A phenylalanine on one of the target's helices offers its ring to the binder, within a nonpolar patch bordered by arginines and lysines. The target is a TetR transcriptional regulator from Acidaminococcus, a protein with a Firmicutes-type C-terminal domain, and the binder is a 65-residue minibinder. All structures and binding effects described here are computed, not measured.

Target sequence: MDPKEKLGKALYHLLEKKHLHDITVDEIVRDAGLKQEDFDRYCKSKKELAHWVYLHILARHGRDILKSRCWSEALYKKFLLYKANLKFLQNLYTSCDVEDIRQTNRRFVRDAYHLMLKKAGADLKNPHIQFATEMVIYGSEEMTMRWILEGMEVPIEVMLVLFQESIPLIISQYFY

Starting binder: MTEEEVRQRLRIAKFRLIMIQVVMEFMKEYGMSGDDEEIMADYKEEEAELERSIREAERELRRFQ

Predicted complex (target, then binder):
Amino acid sequence: MDPKEKLGKALYHLLEKKHLHDITVDEIVRDAGLKQEDFDRYCKSKKELAHWVYLHILARHGRDILKSRCWSEALYKKFLLYKANLKFLQNLYTSCDVEDIRQTNRRFVRDAYHLMLKKAGADLKNPHIQFATEMVIYGSEEMTMRWILEGMEVPIEVMLVLFQESIPLIISQYFY
Amino acid sequence: MTEEEVRQRLRIAKFRLIMIQVVMEFMKEYGMSGDDEEIMADYKEEEAELERSIREAERELRRFQ
């Protein structure tokens, strides 16, 4: 197993138990069975490693999401993935310095939505479409974070309906 | 296979292709580990299969026209 993978697995395990700011690099390296020198070699910071772990979860454990037939199915599976990682996500989002993670989430969603709209024949140069799309990107990222922090009390099925109903009319035909 | 079944297969393949291409681009940008090489290779193989499936579905649709 790659040393960064070992360090990331250790940080994930610690984040299930406590906030990022309460975790020391010494704890990370001990849990990984590594040394401080390994952390310094493979990681820029504890924050950088946390961001990398977050992306790693999306890229590796989201394979079901990639098999989705449409947007609503992909969103449902994304919520399932988030639910399976609730404690990690809560302890990550309540930590300082999460803006990089939030920006990455918005960029990922923006790239996917722009490709969906473009391939569906929508005019991405139309400023009305641009504005509506940005409203969905920012609103959905914020509402998902709040849902995580509130313990996911709203059922996934209800979240999906709320997200679908909140898509601006000008682009709603492309989200099914 | 009916025309509508072929159209549905095409829509699904196109959506899956979008998803896998975005994830692959993110993996390249955010510092892949050595263990990610196997995952990336699997995604590239799936991408190629989706592209073939799209071309095949498009050929089949032309037969209904």

The binder's first helix sets F15 against the target's S68–W71 segment, V22, V23 and F26 against the target's F108, and E29 and Y30 against its R107. The second helix meets the target's R60 and R63. Each step mutates the current lead, initially this starting design.

## Step 1: V23S and Y30L

With V23S and Y30L, the design is a far poorer predicted binder. In the lead's first helix, V23 rests on target L66 and F108, while Y30 touches target H51, L55 and T104 and hydrogen-bonds to R107. The variant cannot be placed reliably. Serine gives up nonpolar surface and leucine cannot make that bond, so either loss may matter.

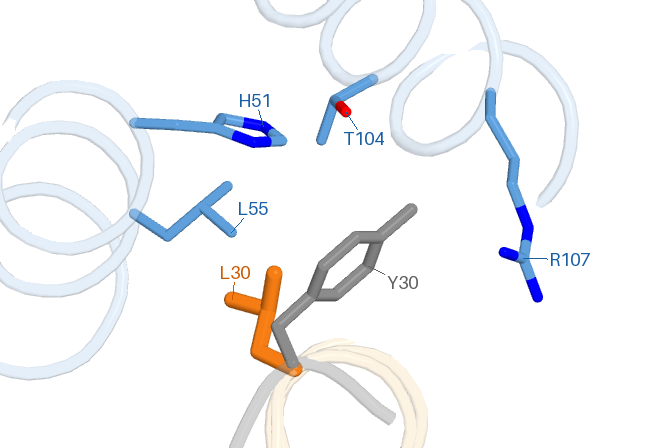
Y30L overlaid on the lead's pose, with the old side chain gray, the new one orange and target H51, L55, T104 and R107 blue. Dashes in these pictures mark polar contacts in a single prediction; some don't hold up in repeat predictions, and the text doesn't count them.

## Step 2: F15Y and I18L

F15Y and I18L make a much poorer predicted binder. The binder's F15 nestles among target S68, R69, C70, W71, A74 and M116, and I18, a turn away, meets target L115, M116 and K119. No dependable complex emerges for the variant. An added hydroxyl may be hard to accommodate, though leucine's different branching could also contribute.

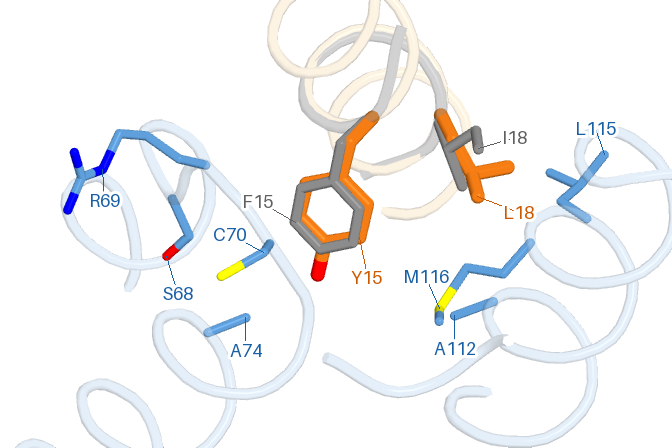
F15Y and I18L overlaid on the lead's pose, near target S68, R69, C70, L115 and M116.

## Step 3: F15L and Y30E

Pairing F15L with Y30E yields a far poorer predicted binder, whose position on the target is uncertain. Both mutations remove rings from the first helix. Leucine probably fills the space by target W71 less well, and glutamate, though complementary to target R107, would bring charge near the target's nonpolar L55.

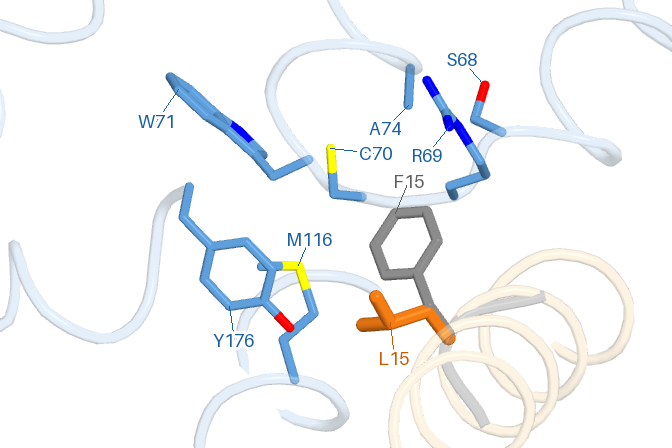
F15L overlaid on the lead's pose, near target C70, W71, A74 and M116.

## Step 4: F26Y and Y43L

F26Y with Y43L is a comparable predicted binder, and the lead is unchanged. Y26 keeps the ring contact with target F108, adds one with R107 and hydrogen-bonds to the backbone of both. In the second helix, Y43 lies against target R63 and L66 and bonds to the backbone of A59, whereas L43 only grazes L66. Hydrogen bonds from binder R16, Y30 and G34 also disappear, so gains and losses may cancel.

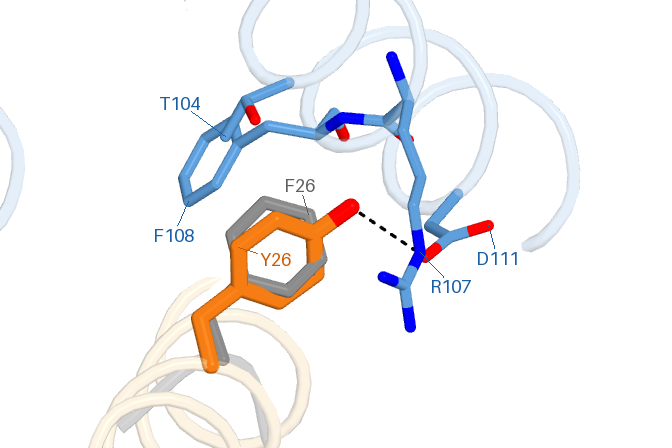
F26Y beside target T104, R107, F108 and D111.

## Step 5: I18S and M19L

I18S and M19L produce a far better predicted binder, which becomes the current lead. In the first helix, S18 retains isoleucine's contacts with target L115, M116 and K119, and L19 settles onto target I65 and L66, which methionine only brushes. Binder K14 gains a hydrogen bond to the backbone of target K119, binder R16 shifts its bond from the backbone of target K67 to that of L66, and binder G34 loses its bond to target D2. A smaller residue beside a better-fitting one may seat the helix more snugly, but neither mutation is tested alone.

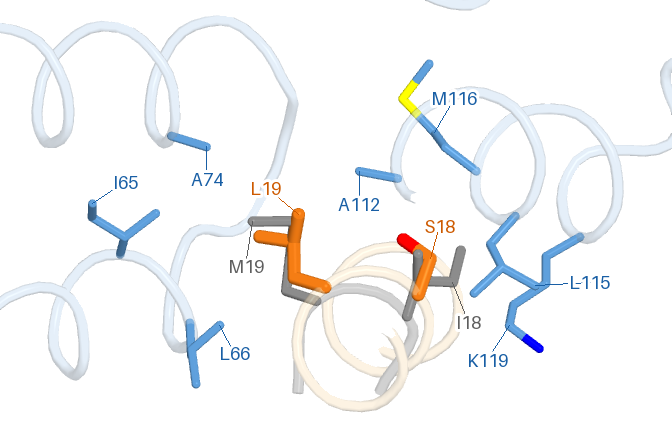
I18S and M19L beside target I65, L66, L115, M116 and K119.

## Step 6: S18R and Y43F

The variant carrying S18R and Y43F is a much poorer predicted binder, with no trustworthy placement. Arginine would put bulk and positive charge where serine meets target L115 and K119. Phenylalanine lacks the hydroxyl that links binder Y43 to the backbone of target A59. Either could be responsible.

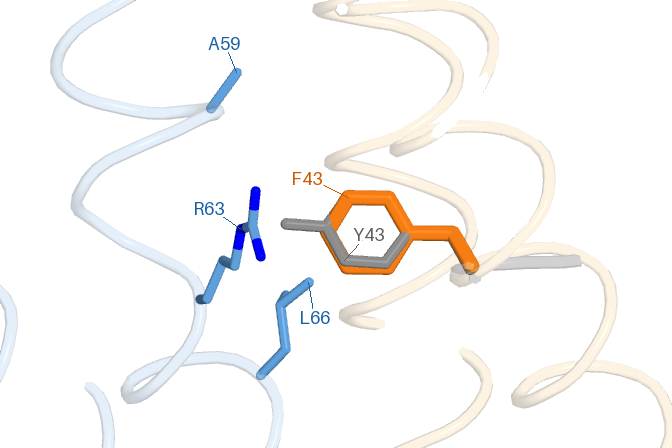
Y43F overlaid on the lead's pose, near target A59, R63 and L66.

## Step 7: S18Y and I39T

S18Y and I39T also give a far poorer predicted binder, and its contacts cannot be assigned. Tyrosine may crowd target L115 and M116, where serine fits. In the second helix, threonine offers less nonpolar surface than I39 to the long side chains of target R60 and R63.

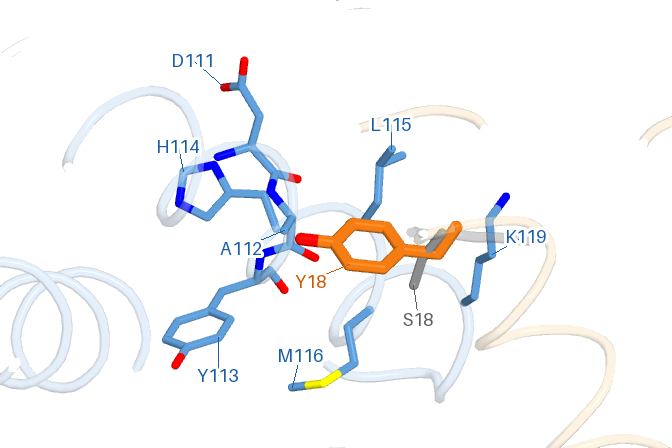
S18Y overlaid on the lead's pose, near target A112, L115, M116 and K119.

## Step 8: K14D and R16D

After K14D and R16D, the design is a far poorer predicted binder and has no reliable bound arrangement. In the lead, these first-helix residues hydrogen-bond to the target backbone at K119 and L66, respectively. Acids might seem suited to the nearby target K119 and K67, but aspartate is short and cannot donate a hydrogen bond to a backbone carbonyl, which may explain the result.

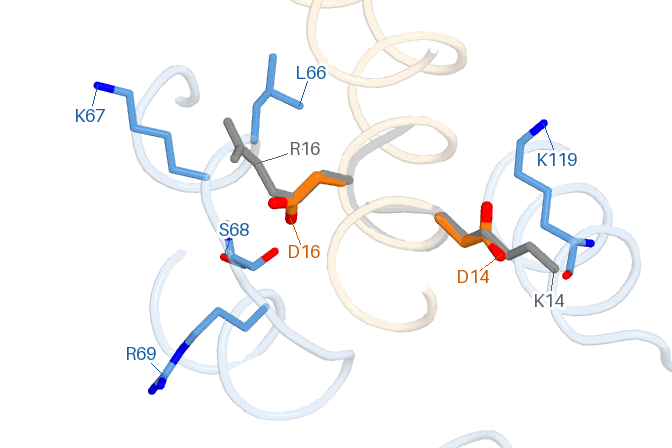
K14D and R16D overlaid on the lead's pose, near target L66, K67 and K119.

## Step 9: S18R and D36H

A much poorer predicted binder results from S18R and D36H, again without a credible complex. The second helix's D36 hydrogen-bonds to target H56 and forms a salt bridge with R60, which histidine cannot replace. Every large residue tried at binder position 18 accompanies a steep decline, suggesting limited room by target L115, although each comes with another mutation.

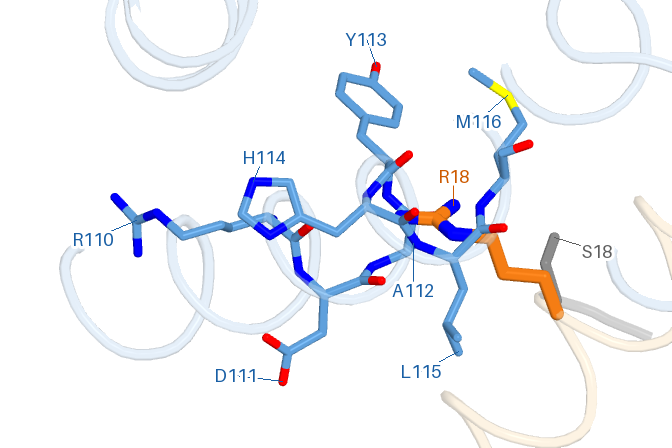
S18R overlaid on the lead's pose, near target D111, A112, L115 and M116.

## Step 10: V22I and D36S

V22I plus D36S is a far poorer predicted binder. Like valine, I22 touches target F108, D111, A112 and L115. S36, however, only skims target E5 and H56, giving up the H56 hydrogen bond and R60 salt bridge. Binder Q21 and S33 also lose hydrogen bonds, while binder M32 gains contact with target L55 and H56. The missing charge pair is a plausible cause, though isoleucine's bulk may contribute.

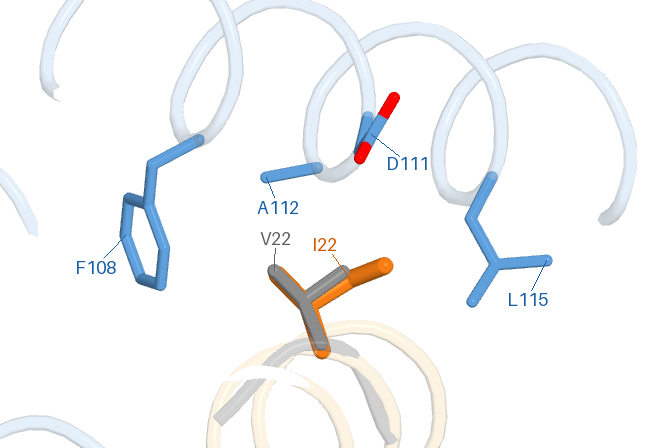
V22I beside target F108, D111, A112 and L115.

## Step 11: V22Y and E29W

Introducing V22Y and E29W makes a much poorer predicted binder that cannot be positioned with confidence. Tyrosine is probably too large for valine's seat against target F108 and A112. Farther along the first helix, tryptophan removes the charge that pairs with target R107.

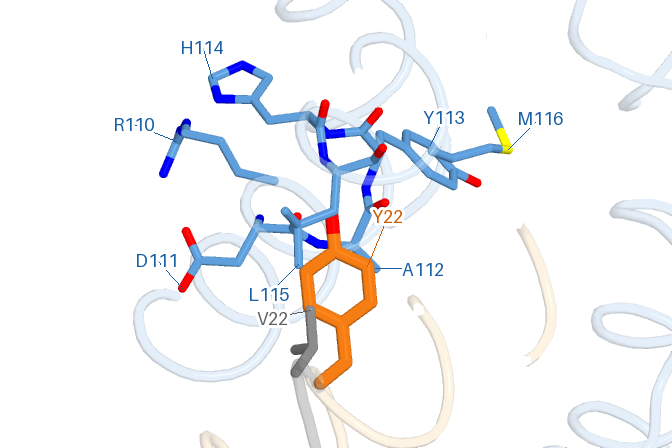
V22Y overlaid on the lead's pose, near target D111, A112 and L115.

## Step 12: I12V and Y43D

With I12V and Y43D, the design is a better predicted binder and takes over as the current lead. V12, in the first helix, touches target R69 just as isoleucine does. D43 trades tyrosine's packing and its bond to target A59 for a salt bridge with target R63. That charge pair seems the likelier source of the gain, although the two mutations are not separated.

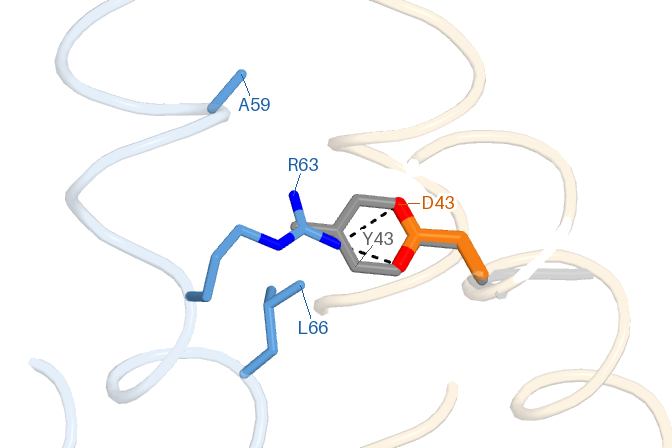
Y43D beside target A59, R63 and L66.

## Step 13: V12E and F26L

V12E and F26L leave a far poorer predicted binder. E12 still touches target R69 but forms no salt bridge. Where F26 lies on target R107 and F108, L26 meets F108, D111, A112 and L115. Binder V22 now reaches target M116 and K119, while binder K14 and L17 lose hold of K119. The first helix appears to slip, perhaps for want of the ring.

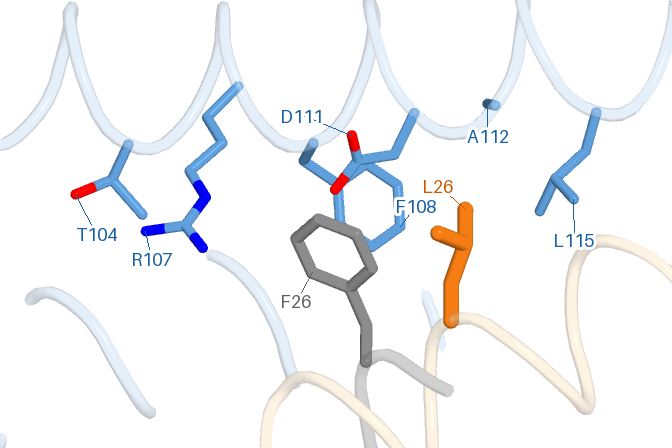
F26L beside target R107, F108, D111, A112 and L115.

## Step 14: R16L and E29L

Combining R16L and E29L gives a much poorer predicted binder, with its placement unresolved. Leucine can reproduce neither R16's hydrogen bond to the backbone of target L66 nor E29's salt bridge with target R107. These polar links may hold the first helix on either side of its nonpolar middle.

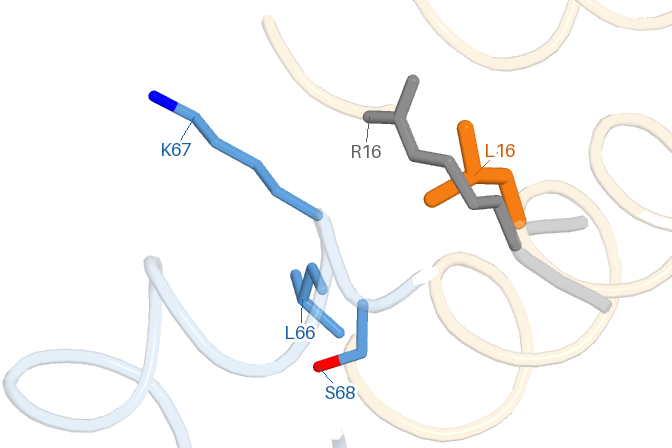
R16L overlaid on the lead's pose, near target L66, K67 and S68.

## Step 15: F15N and V22I

The F15N and V22I variant is a far poorer predicted binder, and no convincing complex is found. Small, polar asparagine seems ill suited to replace a ring against target W71, A74 and M116. Isoleucine near target A112 may add to the penalty, as it may in step 10.

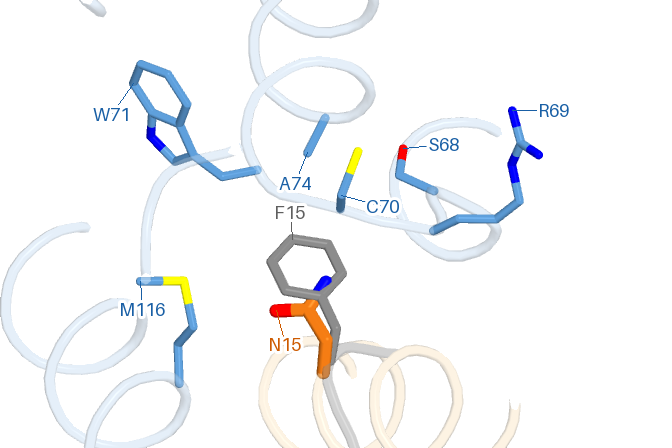
F15N overlaid on the lead's pose, near target S68, R69, W71 and M116.

## Step 16: F15N and F26L

F15N with F26L is likewise a much poorer predicted binder, lacking a reliable pose. The first helix loses the rings that face target W71 and F108. Every replacement of binder F15 coincides with a large decline, suggesting a close fit, though none is tested alone.

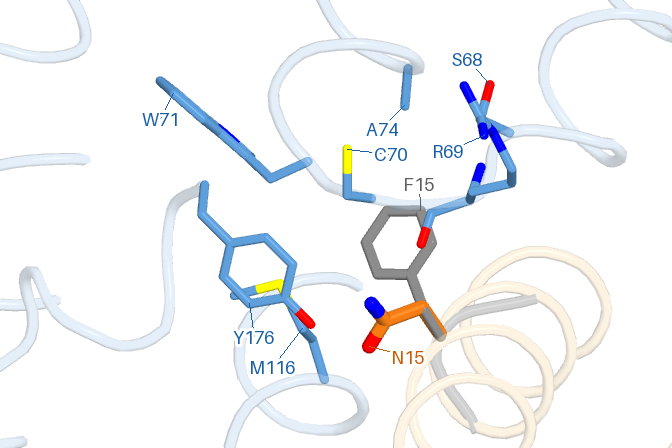
F15N overlaid on the lead's pose, near target C70, W71, A74 and Y176.

## What the target favors

The best design is the lead from step 12. It carries I12V, I18S, M19L and Y43D, has a confidently modelled interface and is a far better predicted binder than the start.

Final binder: MTEEEVRQRLRVAKFRLSLIQVVMEFMKEYGMSGDDEEIMADDKEEEAELERSIREAERELRRFQ

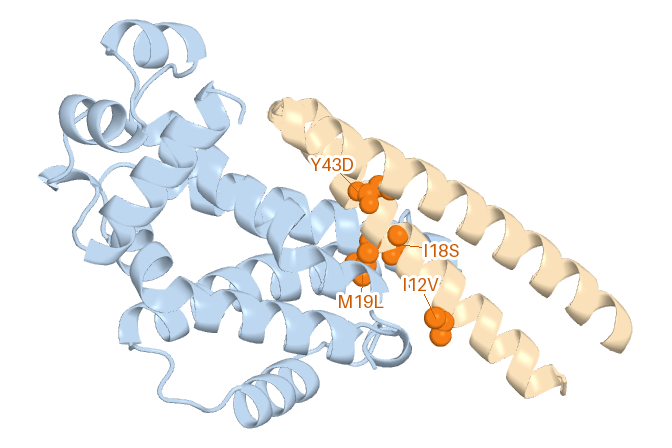
The final complex, with the target pale blue, the binder pale orange and side chains that differ from the start as orange spheres.

Because the mutations come in pairs, preferences at single positions are inferences. The predictions favor a closely fitted first helix: phenylalanine at binder position 15 by target W71, leucine at 19 on target L66, and valines at 22 and 23 with an aromatic ring at 26 around target F108. Binder position 18 does best with a small residue such as serine.

Around this core, they favor long hydrogen-bond donors at binder positions 14 and 16, tyrosine at 30, and acids at 29, 36 and 43 facing target R107, R60 and R63, respectively. They disfavor added bulk at binder positions 18 and 22, loss of the rings at 15, 26 and 30, acids at 14 and 16, and removal of the charges that pair with the target's arginines.